# Nanobody replacements against a Sphingomonas DAGKc domain-containing protein

Target: MSKVQRVALLSNPQSAGSIAELPRIRAFCAEHPHVFHYEVEEAGQVGAAMRSIARIRPALLAINGGKTTVEAALTELARLSPVLPPVAVIADGKVDALRRLLERAA

Starting nanobody: DVQLVESGGGLVQPGGSLRLSCAASGDNVNIDLMGWYRQAPGKQRELVATILQSGTAVYADSVKGRFTISRDNAKNTVYLQMNSLRPEDTAVYYCNALEVRIYGPSIQYWGQGTLVTVSS

Co-folded model of the target and the binder:
């Protein structure tokens, strides 16, 4: 019996394309209960989201967002944990990129 | 493959200064986060400082105002200027680098460590 590792997904889409893709991301996460989806509306909210993410001790942190979101997430992660989990960026917020990332992490 | 090459450790008196350097070797590597951790005997490894490509830095409270982290993005090199050193700063200092990727999990790199001893 294999144990499925927890994945945290932080979403802060900023482009029109990634915003339009967000409903597909949500539907994907609803079908994959090991993926814990945290949505924020701006980079200033990333700190609180990262505190919640740290509590679940994810095996992978996936980031749906731009460089500013990635930088904010890494900054908070460095403060919160002596050991950093693997981190990946979801290209253009696409659900296919999330799917491929989870397949590679498995 | 990326390798981290550290330098600058040694023995210094309290109140003295040291500068650590760490270069990430490898072709076409984009290193998102570089930094320093330290581990004293009998203690857990702890953050000292990290720095993003943007220059945004995070410091442990215990070193704020005394240590300065900087990086040269063109050389993939991180520096730690350590001033006003105290005996409690004695530890092995490890360089750390994180490469975030869009088609797979990040890769984390560690240096071999360099010993800093602050002693009267």
């Amino acid at each position: 019996m294999s144990k499925v590792q927890r994945v945290a997904l932080l979403s802060n889409p900023q482009s029109a394309g990634s915003i339009a893709e967000l409903p597909r991301i949500r539907a994907f996460c609803a079908e994959h209960p090991h993926v814990f989806h945290y949505e924020v509306e701006e980079a200033g909210q990333v700190g609180a989201a990262m505190r919640s993410i740290a509590r679940i001790r994810p095996a992978l942190l996936a980031i749906n967002g731009g460089k500013t979101t990635v930088e904010a997430a890494l900054t908070e992660l460095a403060r919160l944990s002596p050991v950093l989990p693997p981190v990946a960026v979801i290209a253009d917020g696409k659900v296919d990129a999330l799917r491929r990332l989870l397949e590679r992490a498995a | 493959d990326v390798q981290l090459v550290e330098s600058g450790g040694g023995l210094v008196q309290p109140g003295g200064s040291l500068r650590l350097s760490c270069a990430a070797s490898g072709d076409n590597v984009n290193i998102d986060l570089m930094g320093w951790y330290r581990q004293a005997p009998g203690k857990q490894r702890e953050l000292v400082a990290t720095i993003l490509q943007s220059g945004t830095a995070v410091y442990a409270d215990s070193v704020k105002g005394r240590f300065t982290i900087s990086r040269d993005n063109a050389k993939n090199t991180v520096y730690l200027q350590m001033n006003s050193l105290r005996p409690e700063d004695t530890a092995v200092y490890y360089c750390n680098a994180l490469e975030v990727r869009i088609y797979g999990p990040s890769i984390q790199y560690w240096g071999q460590g360099t010993l800093v001893t602050v002693s009267s």

The site on this DAGKc domain-containing protein includes a helix (K67 to R79), a loop around L84, a strand (V87 to I90) and a second helix carrying L101 and R104. The binder's CDR2 faces the first helix, while CDR3 runs alongside the strand.

Numbering is sequential along each chain, without an antibody scheme. Target residues are marked "target", and the rest belong to the binder. All structures and outcomes here are computed predictions, with no experiment behind them.

## CDR2 and the strand pairing

The first mutant is L52→I/S54→R/S106→Y. L52 rests on target E71 and L74, S54 grazes target E71, and S106 packs and hydrogen bonds with target V87. With these replacements, the binder is predicted to grip far more loosely than the starting design. No reliable pose emerges, so the contacts cannot say which is responsible.

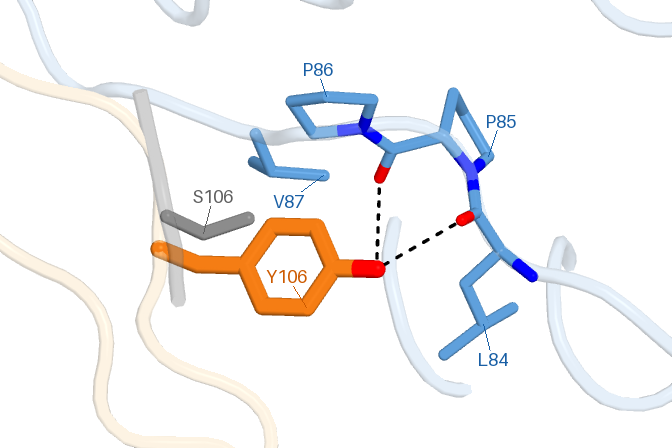
S106→Y near target L84 to V87, with the old side chain gray, the new one orange and target residues blue. Only one of the repeated predictions is pictured each time, with dashes for its possible hydrogen bonds; only those that persist from model to model count as bonds in the text.

S106→V changes only the serine that pairs with target V87. Introducing it leaves predicted affinity about unchanged. Valine keeps the backbone pairing and reaches target L74, but the pose shifts and R101 loses its backbone bond to target V89. The gains and losses may cancel.

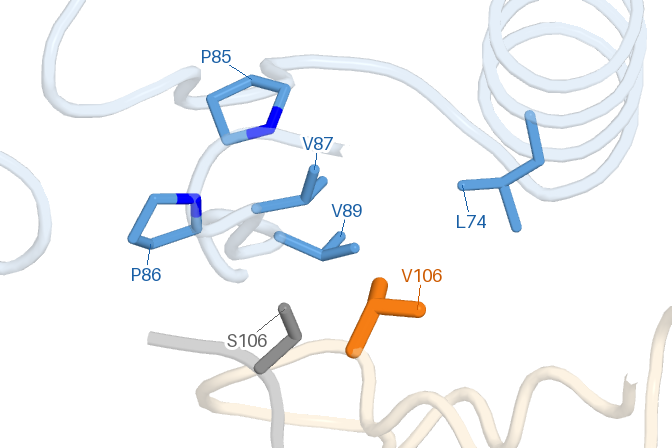
S106→V with target L74, P85 to V87, and V89.

S54→H enlarges the residue that brushes target E71. As a result, modelled affinity is essentially neither gained nor lost. Histidine packs on that glutamate and Y103 meets target A91, while L52 leaves target L74, apparently an even trade.

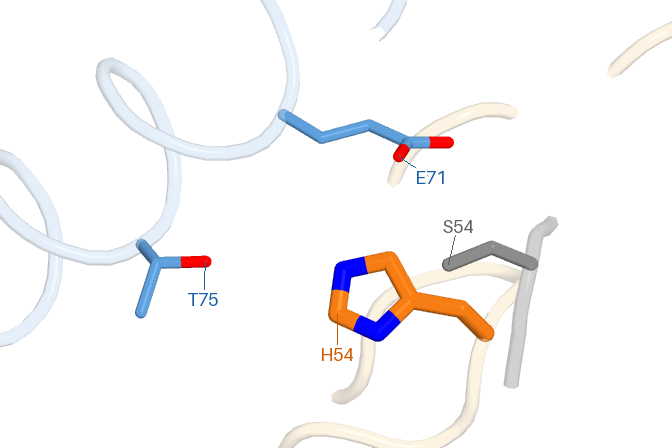
S54→H beside target E71 and T75.

## The CDR3 base and the helix face

L98→F replaces a leucine that only skims target L74 and L84. Once it is made, the binder is expected to grip far more tightly, and this becomes the best design so far. The ring packs on target L84 and V87, and V100 now reaches target L74. Phenylalanine probably covers a hydrophobic patch that leucine left loosely filled.

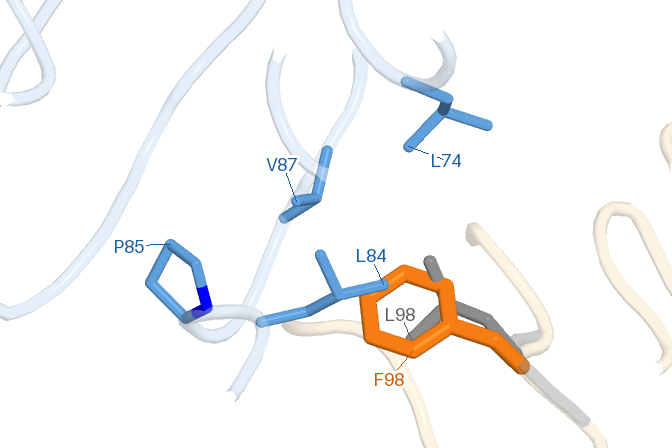
L98→F among target L74, L84, P85 and V87.

On that background, S54→D alters the serine at the edge of target E71. Introducing it sharply decreases predicted affinity, and the model finds no convincing pose. Repulsion between two carboxylates is the likely cause, since the similarly placed but largely neutral histidine is tolerated.

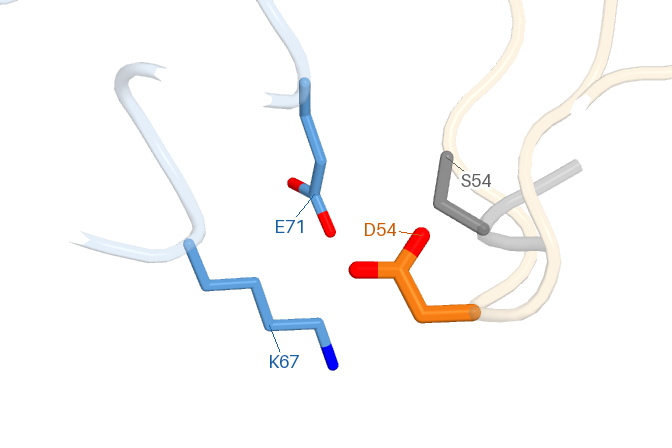
S54→D near target K67 and E71.

In L52→V/I102→T, the old leucine lies on target E71 and L74, and the isoleucine on target V89. Predicted affinity is gained, and both replacements carry forward. V52 still touches target E71, and T102 target V89. Q53 now packs on target K67, and the backbones of Q53 and S54 hydrogen bond to target E71. A shorter residue at 52 may let CDR2 settle closer, though neither replacement is tested alone.

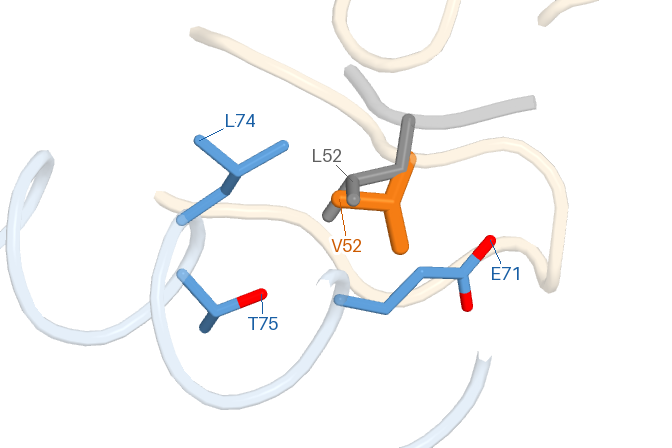
L52→V with target E71, L74 and T75.

Next is S54→D/P105→S/S106→N. S54 by now bonds to target E71 through both backbone and side chain, P105 lightly touches target L60, L101 and the strand, and S106 pairs with target V87. The modelled grip is far looser than in the best design so far, with no dependable pose. The aspartate could account for this by itself, so little can be concluded about the other two.

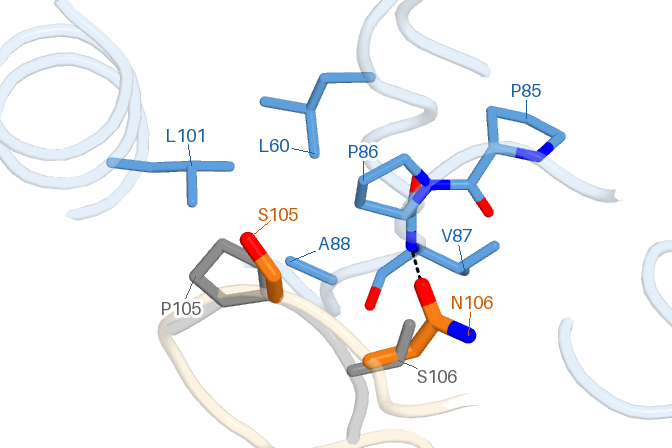
S106→N and P105→S with target L60, P85 to A88, and L101.

L33→S/S54→D/Y103→S changes a leucine skimming target L74 and L84, the serine bonded to target E71, and a tyrosine whose backbone bonds to target R104. Introducing the three greatly decreases computed affinity. The binder adopts a different pose, with the D54 backbone bonded to target K67 and both new serines making only glancing contact. Charge repulsion at 54 is again a suspect, although two large side chains are also gone.

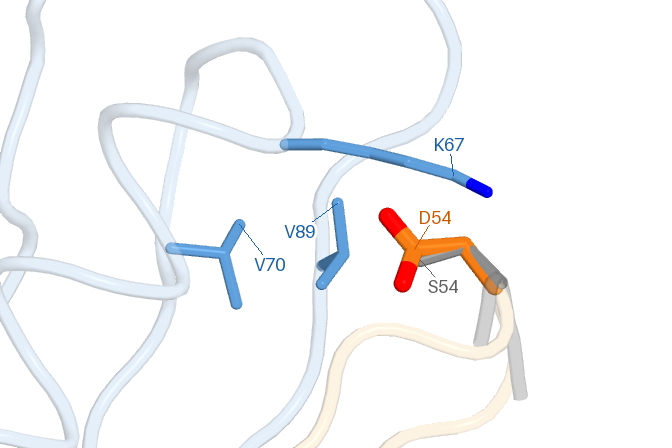
S54→D with target K67, V70 and V89, the old binder overlaid on the new pose.

## The CDR3 loop and its flanks

In R101→L/G104→A, the arginine pairs through its backbone with target V89, and the glycine sits lightly against target V87, A88, L101 and R104. Predicted affinity stays about level. Both positions keep those contacts, Y103 gains a backbone bond to target V89, and T102 stops packing on it. Position 101 seems to contribute mainly its backbone.

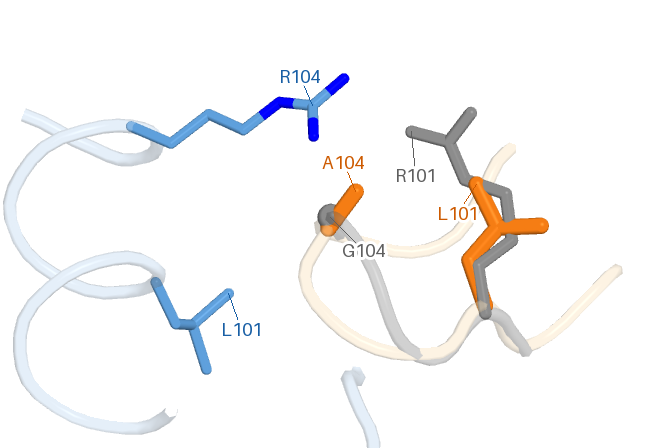
G104→A and R101→L near target L101 and R104.

V100→Q replaces a valine nestled against target L74, V87 and A88. Once it is made, the binder is predicted to hold far more loosely than the best design so far. Glutamine only brushes the strand, and hydrogen bonds disappear between R101 and target V89, Q53 and target E71, and Y37 and target P82. A long polar side chain probably cannot settle into this nonpolar spot, disturbing the surrounding interface.

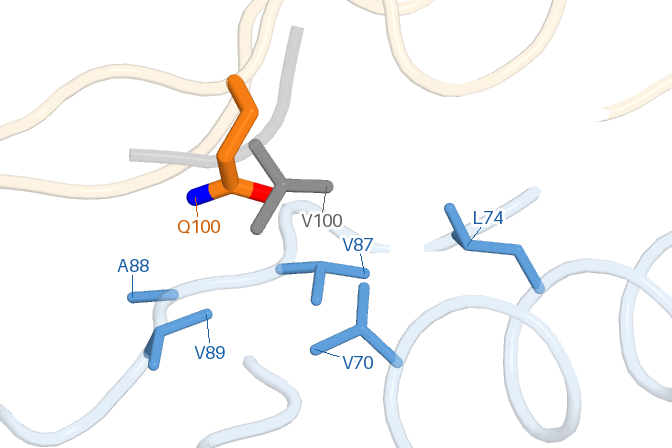
V100→Q among target V70, L74 and V87 to V89.

V58→D/R101→Y changes a valine lying across target T75, A78 and R79, plus the arginine paired with target V89. Introducing the pair leaves expected affinity much the same. D58 forms a salt bridge with target R79 but no longer packs on target A78, and Y101 keeps the backbone bond. The salt bridge may only repay the lost packing and the cost of desolvating a charge.

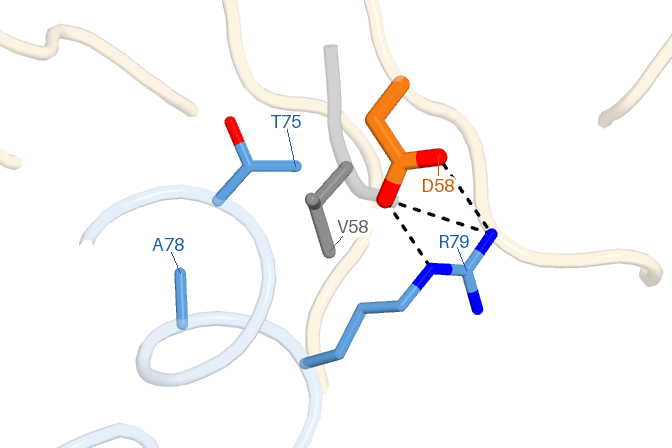
V58→D beside target T75, A78 and R79.

L33→Y/S54→H puts rings in place of the leucine near target L74 and L84 and the serine bonded to target E71. Much predicted affinity is lost, and no trustworthy pose is found. Tyrosine may crowd the patch beside F98. However, the earlier tolerance of histidine predates the serine's hydrogen bonds, so either replacement could be responsible.

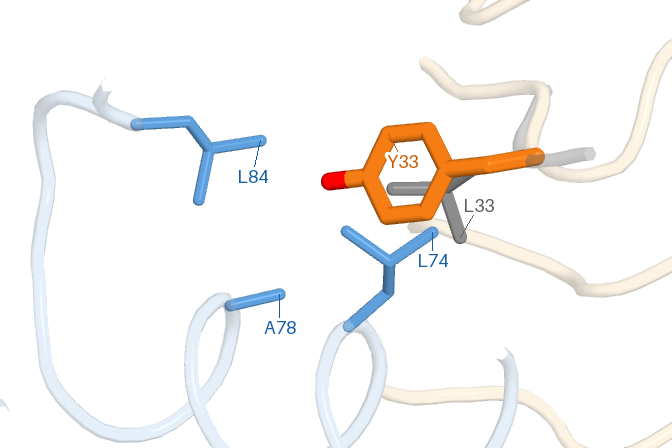
L33→Y with target L74, A78 and L84.

## The CDR3 tip and the CDR2 edge

In F98→I/Y103→D/G104→A, the phenylalanine covers target L74, L84 and V87, the tyrosine backbone bonds to target R104, and the glycine skims the strand and second helix. Once these are made, the binder is expected to grip more tightly, and all three join the best design so far. D103 pairs with the backbone of target V89 and bonds to that of target A91, where T102 now packs. I98 keeps only target L84, while L33 picks up target L74. The added bonds at the tip plausibly help, but no replacement is isolated.

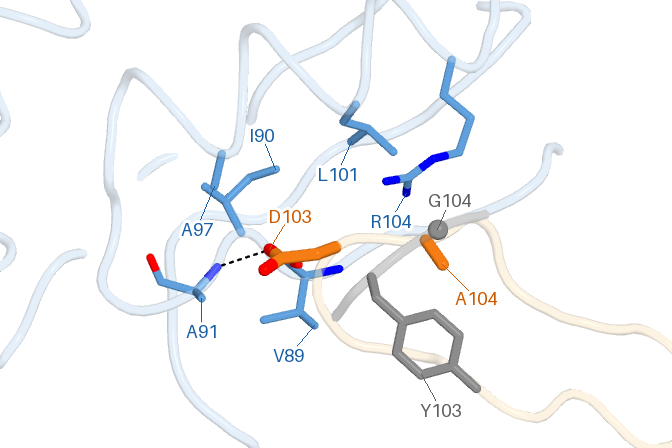
Y103→D and G104→A with target V89 to A91, A97, L101 and R104.

T102→V swaps a hydroxyl for a methyl on the residue touching target A91. Introducing it leaves modelled affinity roughly unchanged. Valine packs on both target V89 and A91, so the hydroxyl appears dispensable and the extra contact of little value.

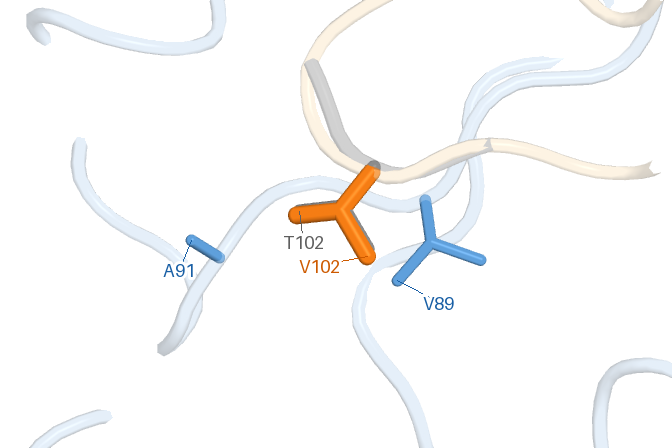
T102→V beside target V89 and A91.

V58→Q replaces the valine spanning target T75, A78 and R79. Predicted affinity is neither appreciably gained nor lost. Glutamine packs on target T75 and bonds to its backbone, giving up the other two contacts. As with aspartate, a polar interaction seems to substitute evenly for packing.

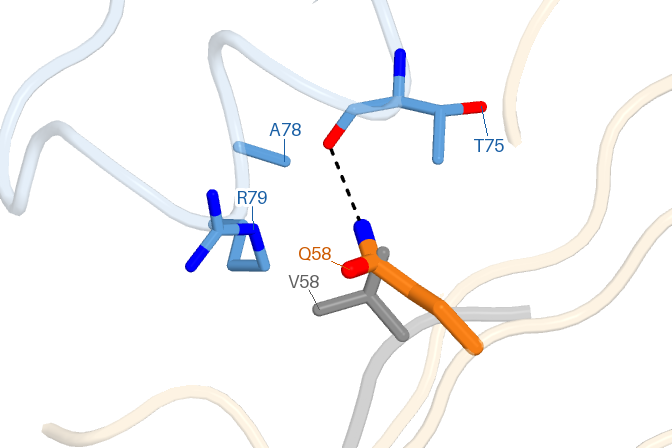
V58→Q with target T75, A78 and R79.

V52→N/S54→N changes the valine resting on target E71 and the serine bonded to it. The binder is then predicted to grip more loosely than the best design so far. N52 gains a hydrogen bond to target T75, but N54 hardly reaches target E71, the acidic D32 moves near that glutamate, and L33 leaves target L74. One new bond probably cannot offset these changes.

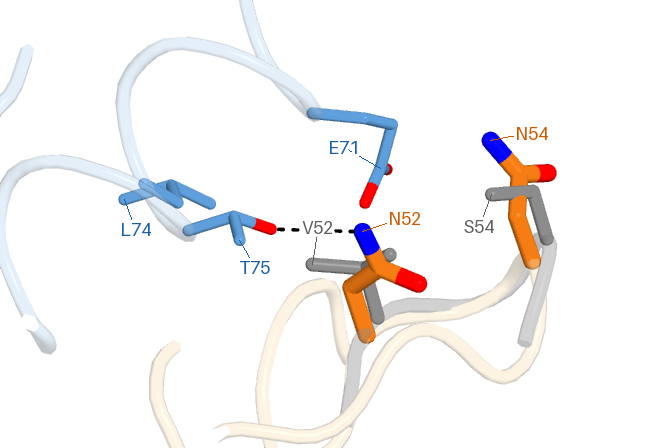
V52→N and S54→N near target E71, L74 and T75.

In D32→T/D103→R/S106→D, D32 grazes target V70 and L74, D103 bonds to target V89 and A91, and S106 pairs with target V87. Introducing these greatly decreases predicted affinity. T32 packs on target L74 and D106 keeps its strand bonds, but R103 loses the bond to target A91 and sits near the like-charged target R100. V100 also comes off target L74 and V87. Repulsion and lost packing are plausible causes, though the blame cannot be assigned to one replacement.

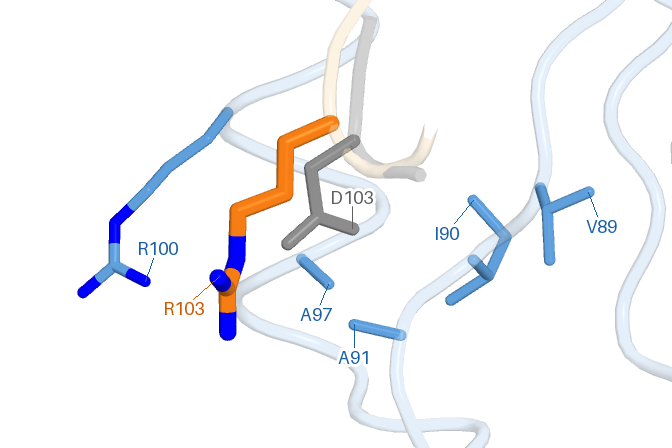
D103→R with target V89 to A91, A97 and R100.

## What this target wants

The best design overall carries L52→V/L98→I/I102→T/Y103→D/G104→A. It is predicted to bind far more tightly than the start, with a confidently modelled interface.

Its sequence: DVQLVESGGGLVQPGGSLRLSCAASGDNVNIDLMGWYRQAPGKQRELVATIVQSGTAVYADSVKGRFTISRDNAKNTVYLQMNSLRPEDTAVYYCNAIEVRTDAPSIQYWGQGTLVTVSS

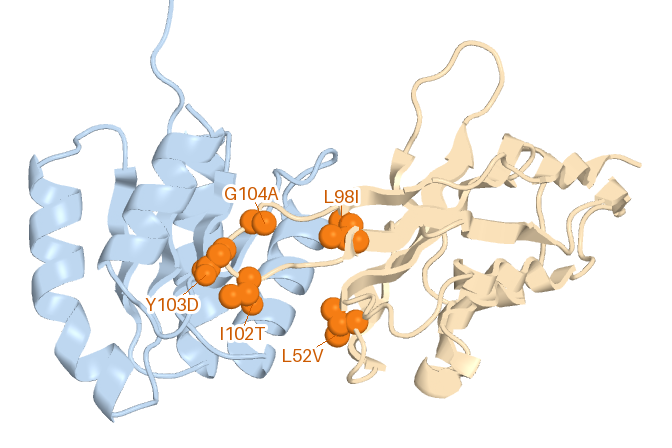
The final complex, with the target pale blue, the binder pale orange and side chains that differ from the start as orange spheres.

The predictions favor nonpolar cover for target V70, L74, L84 and V87, supplied by L33, a compact valine at 100, and phenylalanine or isoleucine at 98. They also favor CDR3 backbone pairing with target V87 and V89 through positions 101, 103 and 106, with aspartate at 103 bonding to target A91. In CDR2, the favored arrangement is small residues, V52 and S54, with Q53 and S54 hydrogen bonding to target E71.

Positions 58, 101 and 102 look tolerant of the side chains tried. The predictions argue against aspartate at 54 and glutamine at 100 and, less certainly because other replacements came with them, against a bulky ring at 33 or a positive charge at 103.